# Side-chain swaps in a nanobody against an MmcQ-like protein

The starting design is a nanobody (VHH) modelled against helices and nearby loops of an MmcQ-like protein from Actinomycetota.

Target: MTRDLLVQICLEQPEAIEDFPFGEHVSVFKVGGKMFALLPFGSDVVSVTVKCDPGKAESLRQKYSAVRASNFHKKHWNRVFLDGSIPLKEIQEWIEDSYDLVVDNLPKTLRSRLQQEIRDLGD

Starting nanobody: QVQLQESGGGLVQAGGSLRLSCATSTHNIKIFAMAWFRQAPGKEREFVAVLNRGGSRTDYANSVKNRFTISRDNAKNTVYLQMNSLKPEDTAVYYCAARLLFGGYGSEEDVINWGQGTQVTVSS

The predicted pose of the binder on its target:
């Protein structure tokens, strides 16, 4: 299932968790307590909403009809519809980009803790 | 701990080519942004190249742009640095680095772990 694959991609991000802060109808994936992806349930066309720098967000919306401004935050968040027009690899990279943007903006101490947790798991 | 092992260093004539490899047996390499740094005698370690987790994005130090290419083979759990048109000033110990983030690659702060290094020597 395409939705299940997106869930897997989100949870593969280091220290990502799934949460339901807005209720059972949407999965929210977080790192360090901050959202990096949203995945609704029950849609005919699966979509994922990801954070993106505003200039790139606008550029992607101009390039792809399946990329729309999010109702959540038009400047920094894009909703991406999996209608077959965008390769899954590209959507996966956008999820990674969102994760990276969120982690880059975390407090330095929390970011350092994430790095240590990853290093300790390899032990 | 993330155990990284570089290989492929050696002595090469100026203008020549060399391919460095970096592999790990302790982690799935695809969870990291992977980078190469180098340290010449008497200098501070400097950034060379970085590749994001997804493999679609790269960045390079200005001194190596258009000569060096970073790539990855996730099936072999390995990252590469293809070095072409080598110059004597490329002589250094080259280090593979696993990073959490693609960005901020000029800073060693985000490096989770380093390889032990491989020597590259470019003769004139």
């Amino acid at each position: 299932m395409t939705r299940d694959l997106l869930v897997q991609i989100c949870l593969e991000q280091p220290e990502a968790i799934e949460d339901f802060p807005f209720g059972e109808h949407v999965s929210v994936f977080k790192v360090g307590g901050k959202m990096f992806a949203l995945l609704p349930f029950g849609s005919d066309v699966v979509s994922v909403t990801v954070k993106c720098d505003p200039g790139k967000a606008e550029s992607l919306r101009q390039k792809y009809s399946a990329v729309r401004a999010s109702n959540f935050h038009k400047k920094h968040w894009n909703r991406v519809f999996l209608d077959g027009s965008i390769p899954l690899k590209e959507i996966q990279e956008w999820i990674e980009d969102s994760y990276d943007l969120v982690v880059d903006n975390l407090p330095k101490t929390l970011r350092s803790r994430l790095q240590q947790e990853i290093r300790d798991l390899g032990d | 701990q993330v155990q990284l092992q570089e290989s492929g260093g050696g002595l090469v004539q100026a203008g020549g080519s060399l391919r460095l490899s970096c592999a790990t047996s302790t982690h799935n390499i695809k969870i990291f942004a992977m980078a190469w740094f180098r340290q010449a005698p008497g200098k501070e370690r400097e950034f060379v190249a970085v590749l994001n987790r997804g493999g679609s994005r790269t960045d390079y130090a200005n001194s190596v742009k258009n000569r060096f290419t970073i790539s990855r083979d996730n099936a072999k759990n390995t990252v590469y640095l293809q070095m072409n048109s080598l110059k004597p000033e490329d002589t250094a110990v080259y280090y593979c680095a696993a990073r959490l983030l693609f960005g901020g690659y000029g800073s060693e702060e985000d490096v989770i772990n380093w390889g032990q290094g491989t020597q590259v020597t470019v003769s004139s």

Numbering runs sequentially along each chain, not by an antibody scheme. All structures and binding effects are model predictions, so experiments might show something different.

The binder's CDR2 faces target E93, E96, D97 and D100. CDR3 reaches along the target from D100 to R119, while CDR1 and the N-terminus meet the stretch from I118 to D123. Each mutant is made from and compared with the template, the best design so far.

## S to F at position 56

Q: Does this swap leave predicted binding unchanged?

A: No, predicted binding goes up. In CDR2, S56 hydrogen-bonds to target E93. F56 gives up that bond and lies against target K89, Q92 and E93, whose side-chain carbons plausibly suit a flat ring. Although binder H27 loses contact with target G122, this mutant becomes the template.

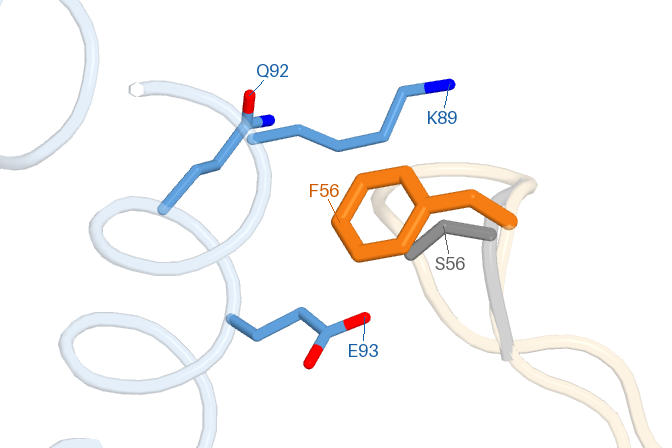
S to F at position 56 beside target K89, Q92 and E93, with the old side chain gray (overlaid on the new pose), the new one orange and target residues blue. Throughout, dashed lines are the polar contacts of just the one model drawn; the text counts only contacts that most of the models share.

## L to S at position 101, D to N at position 110

Q: True or false: these swaps weaken predicted binding.

A: False, it becomes stronger. In CDR3, L101 rests against target D100, V103 and D104. S101 keeps the D100 contact and hydrogen-bonds to D104, which may suit this acidic patch better. D110 forms a salt bridge with target R111, whereas N110 only grazes the target. Neither swap can be credited alone, and both enter the template.

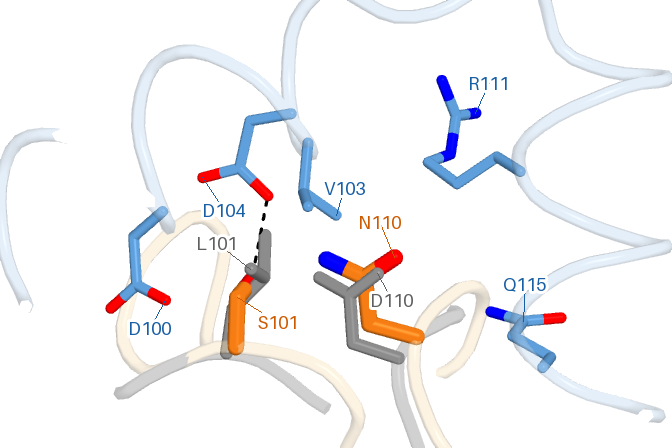
The swaps at 101 and 110 with target D100, V103, D104, R111 and Q115.

## E to Y at position 109

Q: I'm deciding whether to order this mutant. Is it predicted to bind better or worse than the template?

A: Worse; predicted binding drops. In the template, E109 of CDR3 forms a salt bridge with target R111. Y109 still touches R111 and keeps the backbone hydrogen bond to target Q115, but the lost charge pairing probably matters. The template keeps E109.

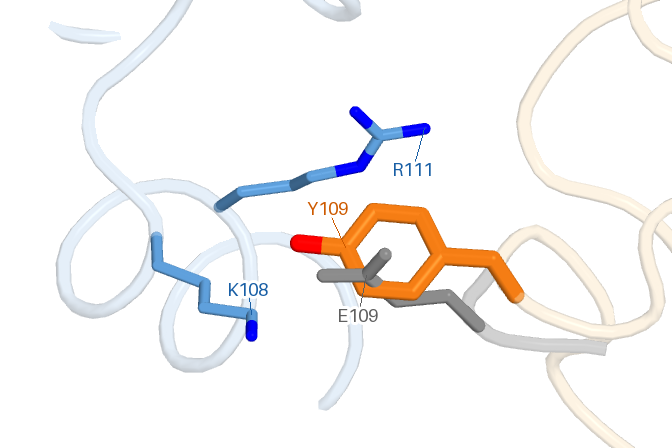
E to Y at position 109 near target K108 and R111.

## L to S at position 100

Q: What does this swap do to predicted affinity?

A: It lowers it sharply. L100 in CDR3 nestles among target V103, R111, L114 and Q115, and the mutant has no reliable modelled placement. Small, polar serine likely leaves this partly hydrophobic patch uncovered. L100 stays.

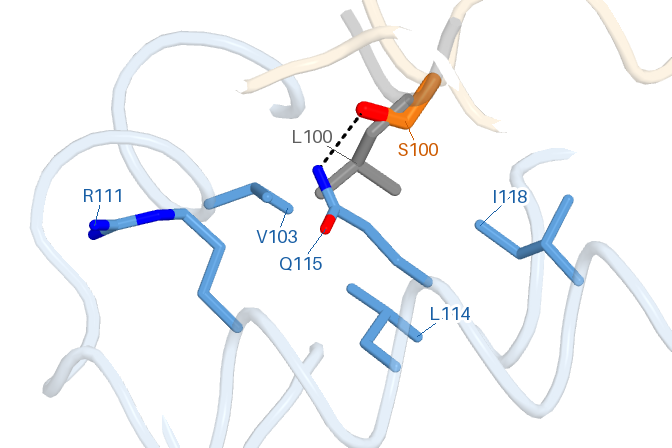
L to S at position 100 with target V103, R111, L114, Q115 and I118.

## F to W at position 56, N to H at position 110

Q: Estimate whether these swaps improve, impair or maintain binding.

A: They are predicted to impair it greatly. F56 now touches target K89, and W56 adds Q92 and E93, hydrogen-bonding to the latter. H110 replaces a glancing contact with a hydrogen bond to target D104 and packing against R111. These gains do not explain the drop, and neither swap is isolated. Both are discarded.

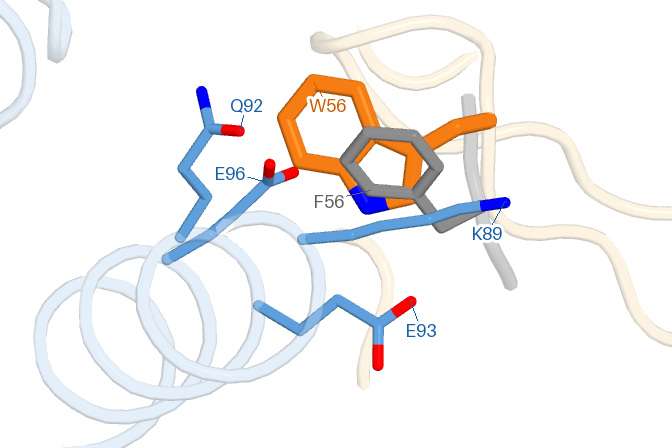
F to W at position 56 beside target K89, Q92, E93 and E96.

## R to G at position 57

Q: Does this swap leave predicted binding unchanged?

A: No, predicted binding goes far down. R57 in CDR2 forms salt bridges with target E93 and D97, despite the like charge of target K56 nearby. The mutant cannot be placed with confidence, probably because glycine offers those acids no partner. R57 stays.

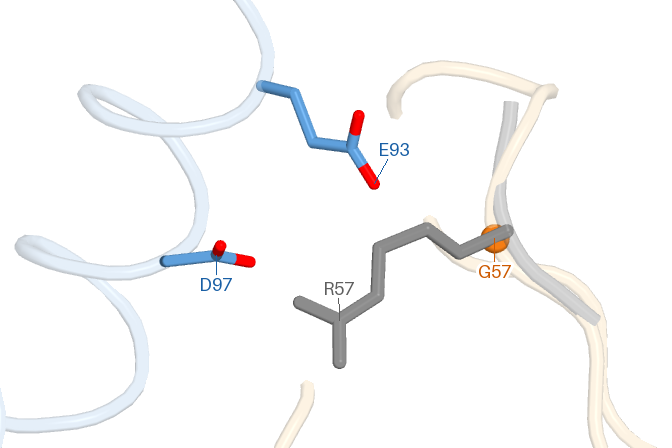
R to G at position 57, overlaid on the template's pose, with target E93 and D97.

## R to I at position 53

Q: True or false: this swap weakens predicted binding.

A: True, it becomes much weaker. R53 in CDR2 hydrogen-bonds to target Q13, lies along P14, E96 and Y99, and forms a salt bridge with D100. Isoleucine lacks the reach and charge for this, which may be why the mutant's position is uncertain. R53 stays.

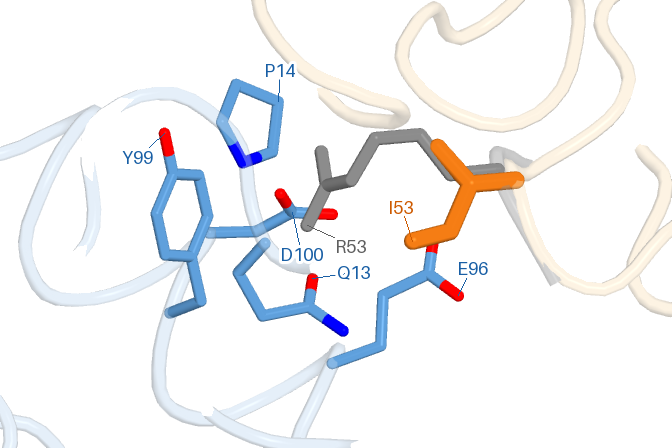
R to I at position 53, overlaid on the template's pose, with target Q13, P14, E96, Y99 and D100.

## F to I at position 32

Q: Before I order this mutant, is it expected to bind better or worse than the template?

A: Much worse, by prediction. F32 in CDR1 covers target I118 and G122, while the mutant has no dependable binding geometry. Isoleucine is also hydrophobic, so the ring's size or shape seems to matter. F32 stays.

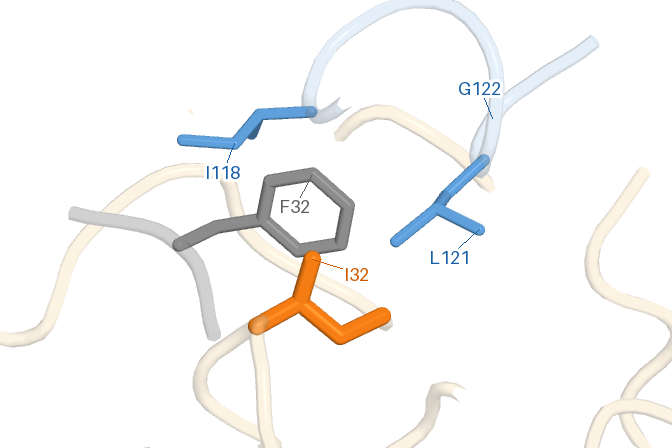
F to I at position 32 near target I118, L121 and G122.

## R to N at position 57, S to K at position 101

Q: What do these swaps do to predicted affinity?

A: They lower it greatly. N57 cannot form the arginine's salt bridges with target E93 and D97, and K101 puts a long chain where serine hydrogen-bonds to target D104. No trustworthy pose emerges. Losing R57 could be enough, given the glycine mutant, so lysine's own effect is unknown. Neither swap is kept.

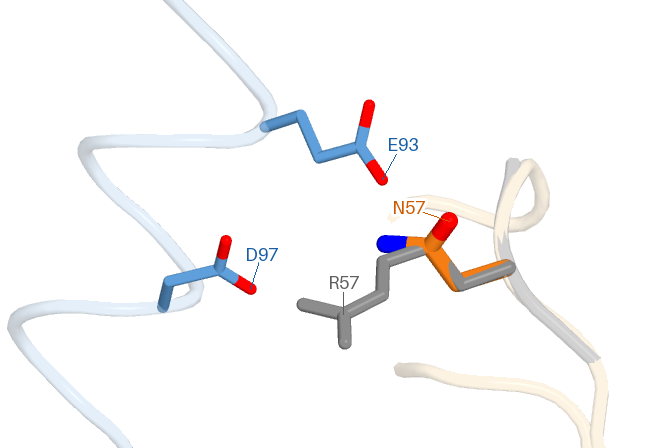
R to N at position 57, overlaid on the template's pose, with target E93 and D97.

## F to V at position 32

Q: Estimate whether this swap improves, impairs or maintains binding.

A: It likely impairs it severely. As with isoleucine, the mutant cannot be placed reliably. Valine is smaller still and presumably cannot span target I118 and G122 as the ring does. The template is unchanged.

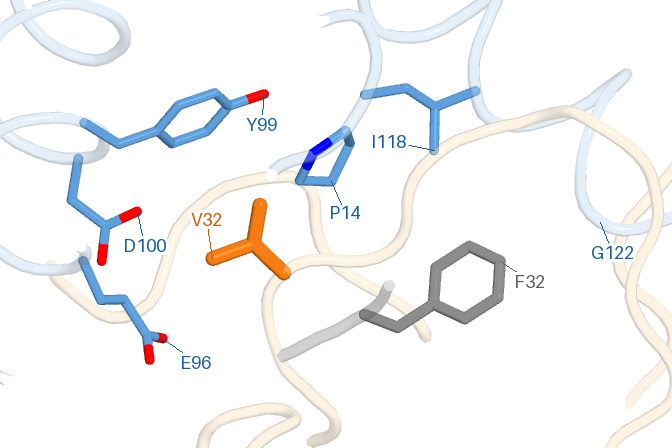
F to V at position 32, overlaid on the template's pose, with target residues including I118 and G122.

## G to R at position 54

Q: Does this swap leave predicted binding unchanged?

A: No, predicted binding falls steeply. G54 in CDR2 hydrogen-bonds through its backbone to target E96, and the mutant's placement is uncertain. Despite the acids nearby, arginine may be too bulky this close to the helix. The swap is dropped.

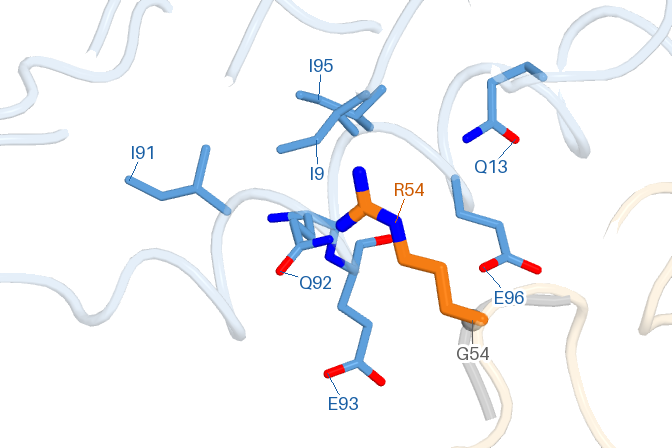
G to R at position 54, overlaid on the template's pose, with target residues including Q13, Q92, E93 and E96.

## F to Y at position 32

Q: True or false: this swap weakens predicted binding.

A: True, it becomes weaker, though less so than with isoleucine or valine. Y32 still touches target I118 and hydrogen-bonds to its backbone, but loses G122. Binder I112 also loses contact with target Q115. The ring apparently preserves much of the fit, while the hydroxyl may disturb it. F32 stays.

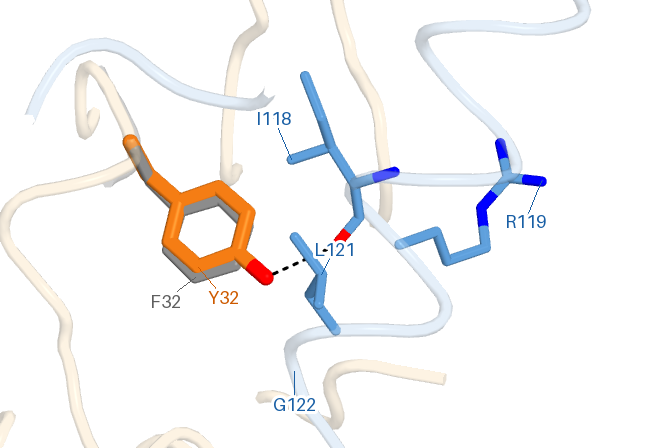
F to Y at position 32 beside target I118, R119, L121 and G122.

## G to S at position 54

Q: I'm considering ordering this mutant. Is it predicted to bind better or worse than the template?

A: Much better; predicted binding improves greatly. S54 keeps glycine's backbone bond to target E96 and adds side-chain hydrogen bonds to E93 and E96. Binder N52 also gains a bond to E93. A small hydroxyl group seems to reach these acids without the crowding suspected for arginine. This mutant becomes the template.

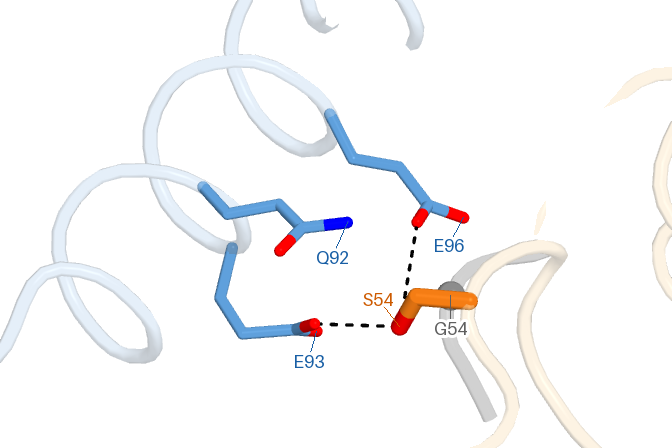
G to S at position 54 beside target Q92, E93 and E96.

## F to S at position 56, N to G at position 110

Q: What do these swaps do to predicted affinity?

A: They lower it sharply. S56 hydrogen-bonds to target D97 but gives up the ring's contacts with K89 and E93. N110 brushes target R111 and Q115, and G110 only Q115. The binder's N-terminus also loses bonds to target R119 and D123. The drop fits the earlier benefit of F56, although glycine may contribute. Neither swap is kept.

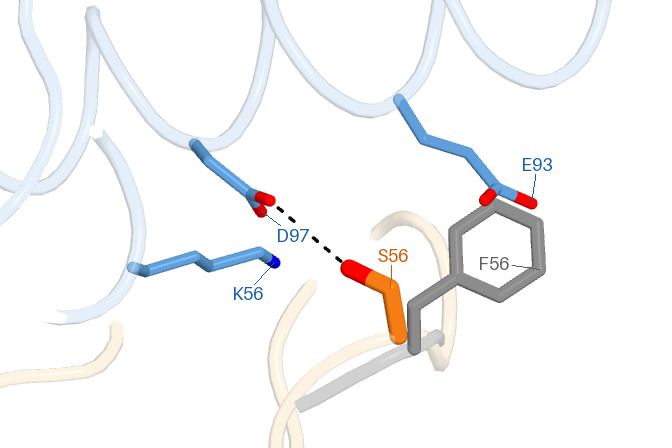
F to S at position 56, with the old binder overlaid on the new pose, near target K56, E93 and D97.

## R to Y at position 53, S to T at position 54

Q: Estimate whether these swaps improve, impair or maintain binding.

A: They are predicted to impair it greatly. The binder adopts a different pose. Y53 meets target K56 and D97, leaving the arginine's site around Q13, E96 and D100. T54 trades serine's bonds to target E93 and E96 for one to D100. Losing R53 is a plausible cause, but threonine is not tested alone. Both swaps are discarded.

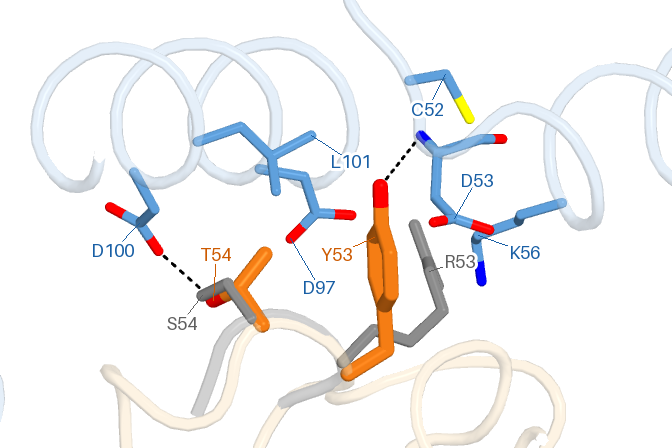
The swaps at 53 and 54, with the old binder overlaid on the new pose, near target residues including K56, D97, D100 and L101.

## What this target wants from a binder

The best design carries G to S at position 54, S to F at position 56, L to S at position 101 and D to N at position 110. It is predicted to bind far better than the starting design, with a confidently modelled interface.

Final nanobody: QVQLQESGGGLVQAGGSLRLSCATSTHNIKIFAMAWFRQAPGKEREFVAVLNRSGFRTDYANSVKNRFTISRDNAKNTVYLQMNSLKPEDTAVYYCAARLSFGGYGSEENVINWGQGTQVTVSS

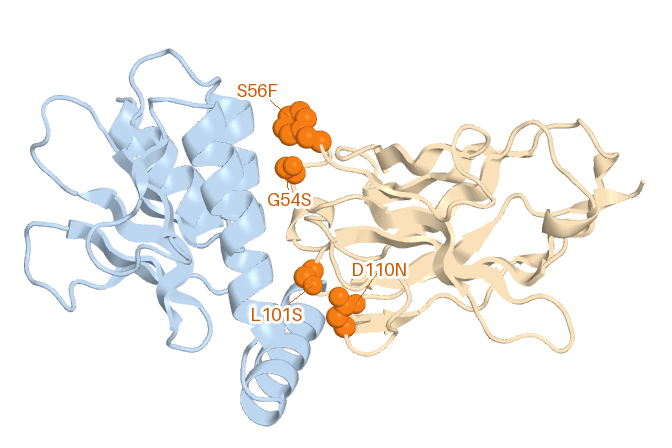
The final complex, with the target pale blue, the binder pale orange and the changed side chains as orange spheres.

Against the target's acidic stretch from E93 to D100, the predictions favor arginines at binder positions 53 and 57, with a small hydrogen-bonding serine at 54. They favor hydrophobic side chains at three sites: F56 against target K89 and E93, F32 over target I118 and G122, and L100 among target V103, R111, L114 and Q115. Binder E109 is preferred to tyrosine near target R111, and S101 with N110 is supported only as a pair.

The predictions argue against removing either arginine, putting a bulky residue at 54, shrinking L100, or replacing F32 with a branched side chain or even tyrosine. They also caution against judging by added contacts alone, since W56 with H110 touches more of the target yet is predicted to bind much more weakly.